User: The target is an ABM domain-containing protein from Gammaproteobacteria: MAILELVTFKLAAGISNTEFLAENEKLNNWVKSQPGFEYRALAQAEDGSWTDTVFWQNMENASAAQQSFGEEPSLQGMMKVIDMESVKVDHQQIHTMQAPA

The starting nanobody, numbered sequentially along its chain: QVQLVESGGGLVQAGGSLRLSCGASGTIDPNWILGWYRQASGKQRELVASIFGDGTARYADSVKGRFTISRDNAKNTVYLQMNSLKPEDTAVYYCKAVDPQWWFIEQYWGQGTQVTVSS

Here is the predicted structure of the unmutated complex.
């Protein structure tokens, strides 16, 4: 069953959007090679918080990627720019998904 | 399923030193983020120090230059060396470990150890 992974978070104190987006480029490079990865959109809300939305082919792929994320050396900088206490994660079953023809 | 146990707290005179230790019941992955927090009576728990998988350390401004966090991965242990202690450092000190698989927010806390600094 296809999965929508929804993650919301704030940046660590003193971290700029520019610093965060530099680390995000490493995350983009890593995630696109993960088994079952389909799509990712990273957005910022009006209050400055961030929403990361990732589409996975199934929950097994999403879980394996999450475990691999914690072990990936190139993503250690990402850990330092996120306020880890602000992170919220949800996994939702995708019932329909449409793209332009 | 990691249990954290702090030790090394106690009563010390101002200007003195203490070394806190935090041992884990299981293997702490080298890339976990480890830290020390403290809570003084009637106050919110605050970050004291953290150490990342690459050995980078961060400190609260109030303890910079006096406290040093370190980790020994072979012993599954994190330390806080506290020098030049002040009465304001009196608090319960808590060890924390965070699995970088932060999408599931796996965080572990110790039970705390009391540090009392007399003037």

All structures and outcomes here are computed, with nothing measured in a lab.

Does Phe52→Lys, in the binder's CDR2, improve binding over the starting design?

Advisor: No, predicted binding declines. Lysine puts a flexible, charged chain in place of an aromatic ring, but neither version docks convincingly, so no contact can be blamed. The starting design remains the parent, the best so far.

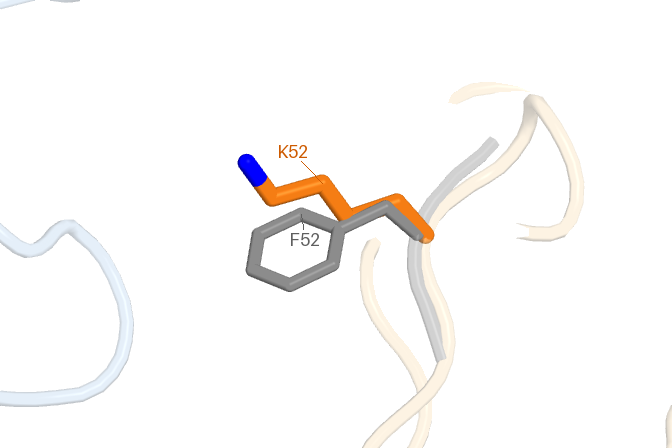
Phe52→Lys with the old binder laid onto the new pose, old side chain gray and new orange; target residues, blue in these close-ups, are too distant to appear. Each close-up shows one of several predicted models, with close polar atoms joined by dashes; the description keeps to bonds found in a majority of the models.

User: How does Phe104→Val, in CDR3, affect the favourability of binding?

Advisor: It goes down in the prediction. Valine offers less hydrophobic surface than phenylalanine, which may matter, though the placement stays too uncertain to say. Phe104 is kept.

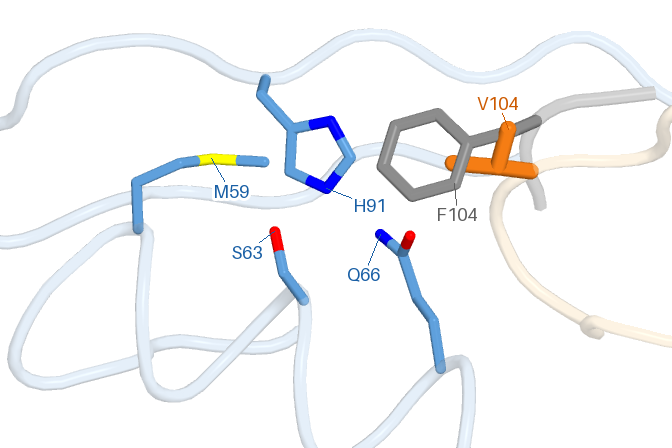
Phe104→Val near target Met59, Ser63, Gln66 and His91.

User: Is a candidate with Asp54→Glu in CDR2, plus Val98→Ile and Phe104→Lys in CDR3, worse than the parent?

Advisor: Yes, it is predicted to be worse. Two replacements slightly enlarge a side chain, and the third trades a ring for a charge. There is still no reliable pose to explain the drop, and all three are discarded.

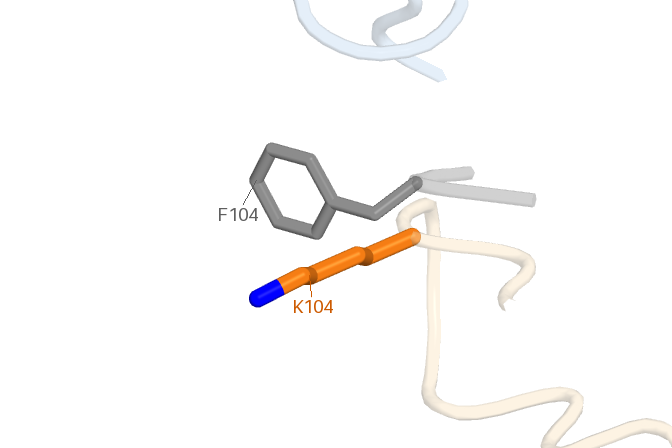
Phe104→Lys with the old binder laid onto the new pose and no target residue near enough to draw.

User: Would you expect Arg58→Ile, in CDR2, to help the binder engage the target?

Advisor: Yes, it should help, and this candidate becomes the parent. The model now settles on a pose, with CDR3 against the target. Ile58 itself makes no consistent contact, so the contacts leave the gain unexplained.

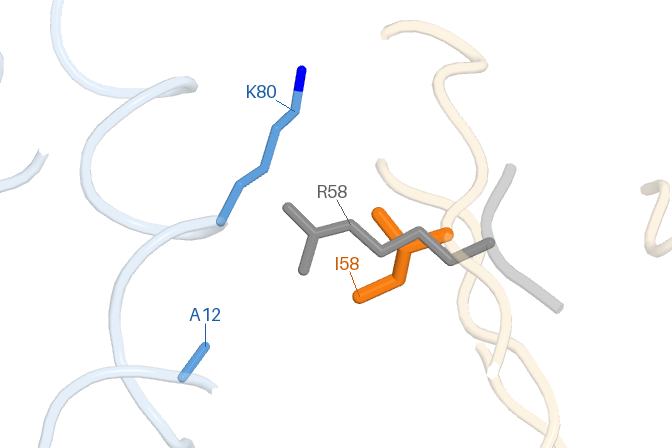
Arg58→Ile near target Ala12 and Lys80.

User: Does combining Thr56→Phe in CDR2 with Val98→Ile and Phe104→Tyr raise, lower or preserve binding?

Advisor: It lowers predicted binding sharply. In the parent, Thr56 hydrogen-bonds to target Lys80, Val98 rests on target Met84, and Phe104 lies against target Met79, Ile82 and Met84. The candidate has no dependable pose. Phenylalanine cannot make threonine's hydrogen bond, and tyrosine brings a hydroxyl to a greasy patch. Either could contribute, and the parent stands.

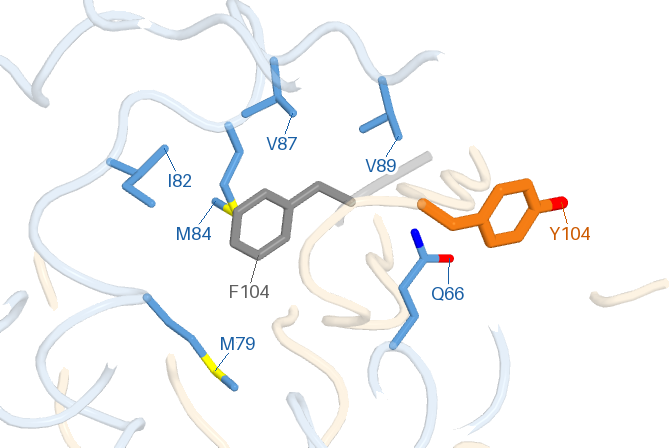
Phe104→Tyr laid onto the parent's pose, near target Met79, Ile82, Met84 and Val87.

User: Against the parent, is binding improved by Gln101→Thr, Trp102→Tyr and Trp103→Val in CDR3?

Advisor: No, computed binding declines. The parent's Gln101 hydrogen-bonds to target Gln67 and Glu71. Trp102 touches target Ser63, Gln66 and Gln67, while Trp103 covers target Val7, Gln66, Phe69 and Val89. With all three shortened, the pose becomes uncertain, plausibly because the loop gives up too much contact at once. None is kept.

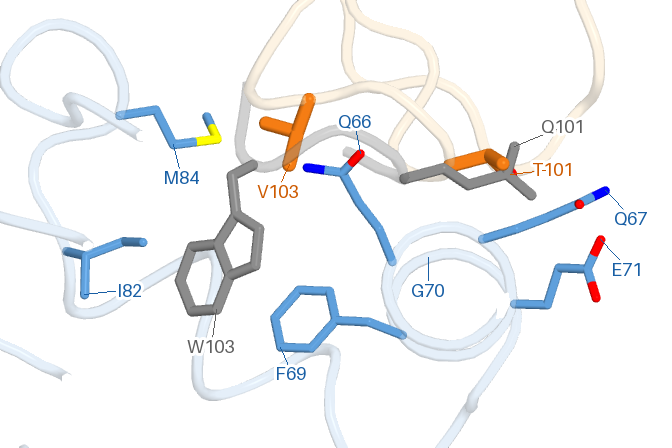
Gln101→Thr and Trp103→Val near target Gln66, Gln67, Phe69 and Glu71.

User: What do Phe104→Glu and Ile105→Pro do to the favourability of binding?

Advisor: The prediction has it going down, so the parent stays. Phe104 sits on the target's Met79, Ile82 and Met84, and Ile105 on its Val89, whereas the candidate cannot be placed reliably. A carboxylate is a poor match for that nonpolar surface, and proline may constrain the loop awkwardly.

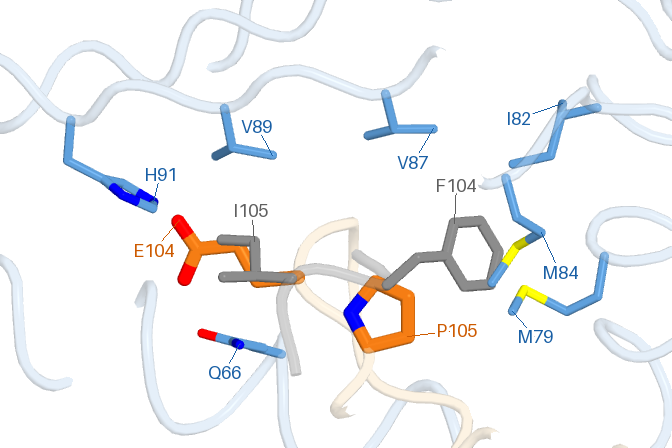
Phe104→Glu and Ile105→Pro near target Met79, Ile82, Met84 and Val89.

User: Is the candidate with Pro30→Ser in CDR1, plus Gln101→Arg and Gln107→His in CDR3, worse at binding?

Advisor: No, it is predicted to be better and becomes the parent. Position 30 has no stable contact either way. Arg101 gives up glutamine's hydrogen bonds and lies against target Glu71, whose charge may suit it. His107 rests on target Met84, which glutamine only grazed.

Elsewhere, Ile58 reaches target Lys80, Trp103 moves from target Gln66 and Val89 to Met79 and Ile82, and Phe104 leaves Met79. The gain cannot be assigned to any one replacement.

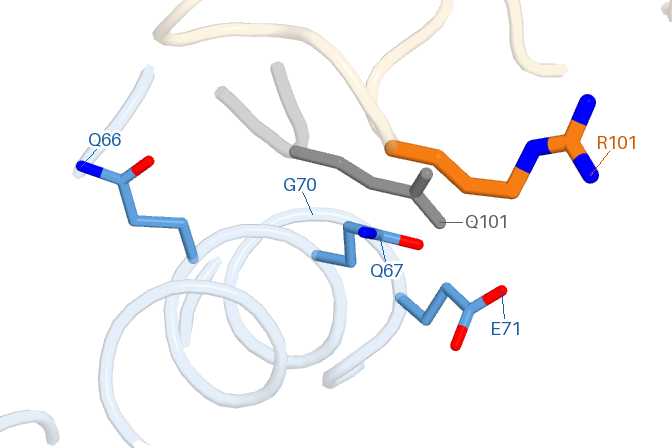
Gln101→Arg near target Gln66, Gln67, Gly70 and Glu71.

User: Should Ile58→Arg, Trp102→Phe and Phe104→Glu together help engagement?

Advisor: No, they should hinder it, and the parent is unchanged. Arg58 swaps packing on target Lys80 for a hydrogen bond to its backbone, and Ile33 picks up target Met79. However, Phe102 only brushes target Gln67, where tryptophan sat closely. Glu104 hydrogen-bonds to target Gln66 and still touches Val89, but loses the ring's contact with Phe69. The lost aromatic packing may outweigh the new bonds.

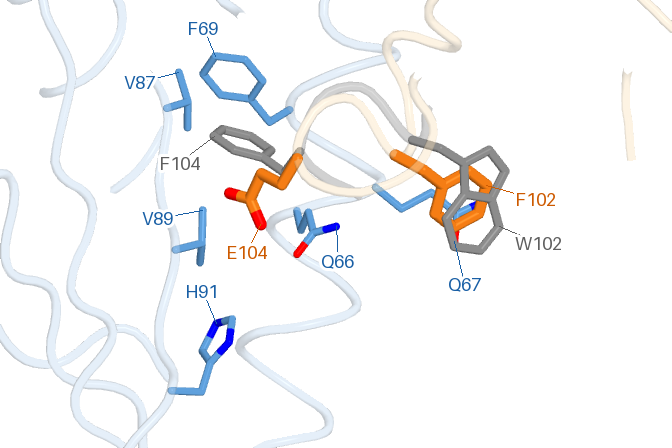
Phe104→Glu and Trp102→Phe near target Gln66, Gln67, Phe69 and Val89.

User: Do Ile58→Leu and Arg101→Ser raise, lower or preserve binding?

Advisor: They lower it in the model, so neither is kept. Leu58 loses isoleucine's hold on target Lys80. The short Ser101 leaves target Glu71 and only skims Gln66, Gln67 and Gly70. The pose shifts: Asn31 gains a hydrogen bond to the target's Gly70 backbone and Trp103 one to its Glu5, but Trp103 abandons target Met79, Ile82 and Met84. Uncovering that hydrophobic patch may be the cost.

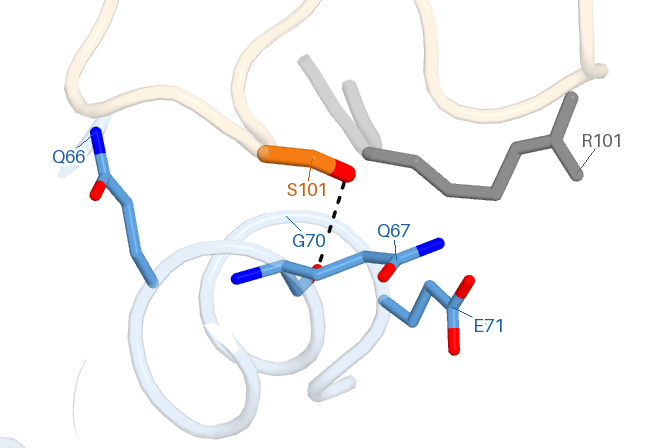
Arg101→Ser near target Gln66, Gln67, Gly70 and Glu71.

User: Compared with the parent, does Ile58→Arg with Pro100→Phe, in CDR3, improve binding?

Advisor: Yes, predicted binding improves, and both carry forward. Pro100 touched only target Gly70, whereas Phe100 reaches Phe69, Met78, Met79 and Met84 on the target's helices. Flexible methionines mould well around an aromatic ring. Arg58, the original residue restored, both lies against target Lys80 and hydrogen-bonds to its backbone.

The binder shifts, letting Ser30 hydrogen-bond to target Gln76 and Asn31 to the Gly70 backbone, while Tyr37, Arg101 and Trp102 lose their packing on target Glu85, Glu71 and Gln67, respectively. The new ring is a plausible driver, though it is not tested alone.

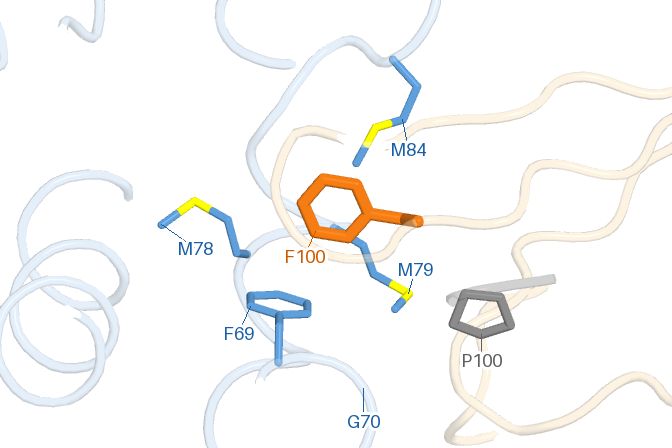
Pro100→Phe near target Phe69, Met78, Met79 and Met84.

User: How is the favourability of binding affected by Trp32→Tyr, in CDR1, with Val98→Ile?

Advisor: It is predicted to go up, making this the parent. Neither residue at position 32 holds a contact with the target. Val98 had none in the previous parent either, but isoleucine, one carbon larger, reaches target Met84. That may extend the hydrophobic seam, although an indirect effect of Tyr32 is possible. Ile98 also appears in two earlier losing candidates, a reminder that a combination's result need not apply to each member.

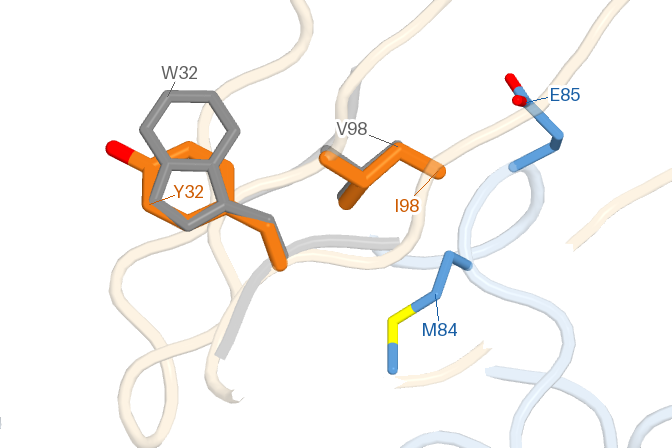
Val98→Ile and Trp32→Tyr, with target Met84 and Glu85.

User: Is the candidate with Trp102→Phe and Trp103→Gly worse than the parent?

Advisor: No, it is computed to be better, and both replacements are kept. By now Trp102 occupies a pocket lined by target Leu27, Trp30, Val31, Arg40, Trp56 and Phe69, and hydrogen-bonds to target Glu5. Phe102 loses that bond but keeps those neighbours and adds target Val54. This is a very different setting from its earlier one beside Gln67.

Gly103 gives up tryptophan's broad packing, including target Val7, Phe9, Ile82 and Val89, and its hydrogen bond to target Asp52. Its backbone bonds to target Gln66 instead. Arg101 gains target Phe69, while Phe104 leaves target Met59, Ala62 and Ser63. Perhaps a slimmer, more flexible loop seats the ring better, but contacts alone do not explain why losing Trp103 is tolerated.

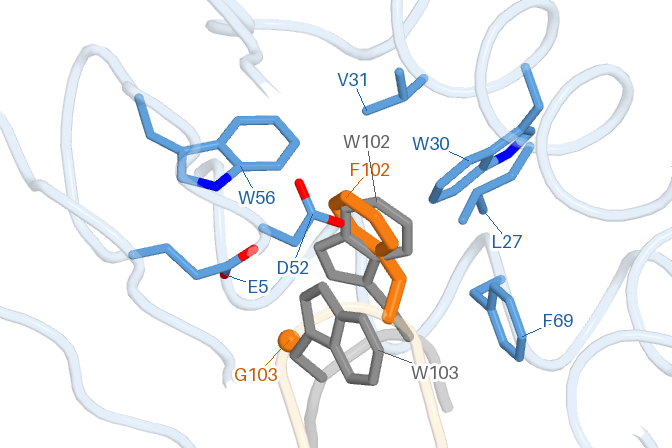
Trp102→Phe and Trp103→Gly near target Glu5, Leu27, Trp30, Val31, Asp52, Trp56 and Phe69.

User: Would you expect Phe100→Trp to help engagement?

Advisor: No, predicted engagement is about the same, and the parent keeps Phe100. Tryptophan retains the contacts with target Met79 and Met84 and adds Phe69 and Met78. The site seems to have room for a larger ring without rewarding it.

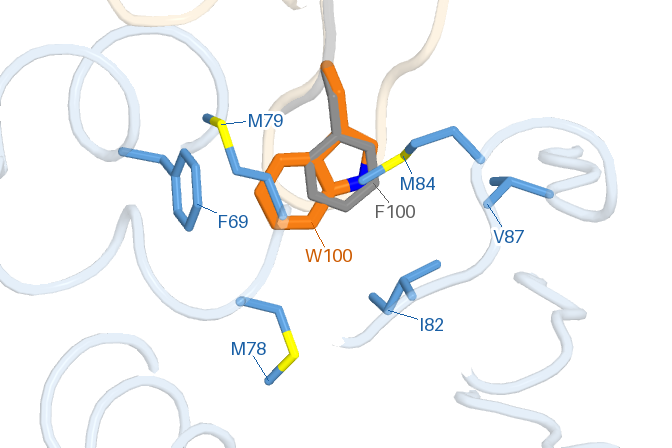
Phe100→Trp near target Phe69, Met78, Met79 and Met84.

User: Does Asn31→Asp, in CDR1, with Phe100→Met raise, lower or preserve binding?

Advisor: It lowers predicted binding greatly, and both are discarded. The parent's Asn31 hydrogen-bonds to target Gln76 and the Gly70 backbone, and Phe100 presses on target Met79 and Met84. The candidate no longer docks convincingly. Aspartate lacks asparagine's side-chain hydrogen-bond donor, and methionine lacks a rigid, flat face, so two anchors may weaken together.

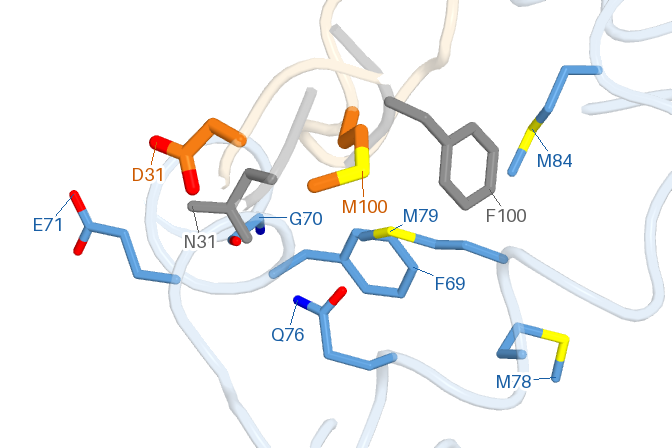
Phe100→Met and Asn31→Asp near target Gly70, Gln76, Met79 and Met84.

User: Does Asn31→Asp with Phe102→Ile improve binding over the parent?

Advisor: No, predicted binding declines, and the parent stays. Asp31 still touches target Gly70 and bonds to Gln76, but loses the Gly70 backbone bond, as fits a missing donor. Ile102 contacts target Trp30, Ala65 and Phe69, losing Leu27, Val31, Arg40, Val54 and Trp56, so it appears to underfill the pocket. Phe100 gains target Val87. Either loss could explain the decline.

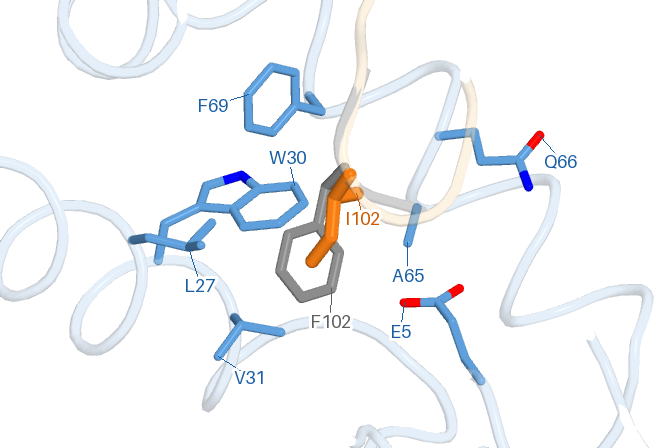
Phe102→Ile near target Leu27, Trp30, Val31, Ala65 and Phe69.

User: Which design is best overall, and what does this target want from a binder?

Advisor: The best is the parent formed by Trp102→Phe and Trp103→Gly. It has a confidently modelled interface and is predicted to bind far better than the start. It carries Ser30, Tyr32, Ile98, Phe100, Arg101, Phe102, Gly103 and His107, with position 58 back to arginine.

Its sequence: QVQLVESGGGLVQAGGSLRLSCGASGTIDSNYILGWYRQASGKQRELVASIFGDGTARYADSVKGRFTISRDNAKNTVYLQMNSLKPEDTAVYYCKAIDFRFGFIEHYWGQGTQVTVSS

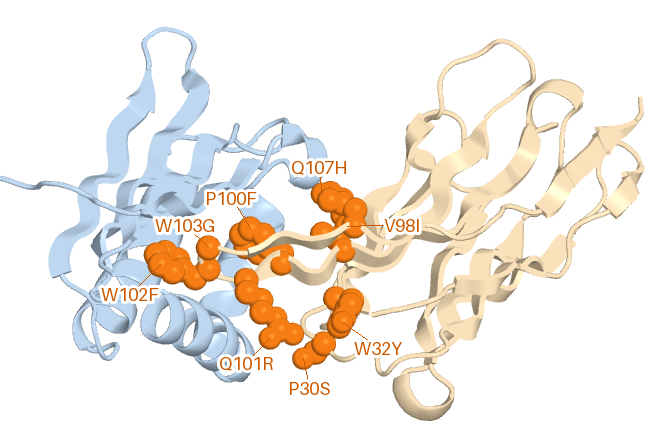
The final complex, target pale blue and binder pale orange, with side chains that differ from the start as orange spheres.

The predictions favor two aromatic anchors in CDR3. Phe102 fills the pocket around target Leu27, Trp30, Val31, Val54, Trp56 and Phe69, with a small Gly103 beside it. Phenylalanine or tryptophan at position 100 covers target Met79 and Met84. The binder's hydrophobic Ile33, Phe52, Ile98 and Ile105 extend that cover, while Arg101 and Phe104 rest on target Gln66.

Around this core, the models favor matched polar partners. Binder Ser30 and Asn31 hydrogen-bond to target Gln76, and Asn31 also to the Gly70 backbone. Target Lys80 takes a salt bridge from Asp54 and hydrogen bonds from Thr56 and Arg58. Target Glu85 pairs with Lys96 and framework Tyr37.

The predictions disfavor lysine at binder position 52 and valine at 104, both tried alone before a pose emerged. On the weaker evidence of combinations, they also argue against a charge at 104, nonaromatic side chains at 100 or 102 in the final pose, and losing the hydrogen-bond donors at 31 and 56.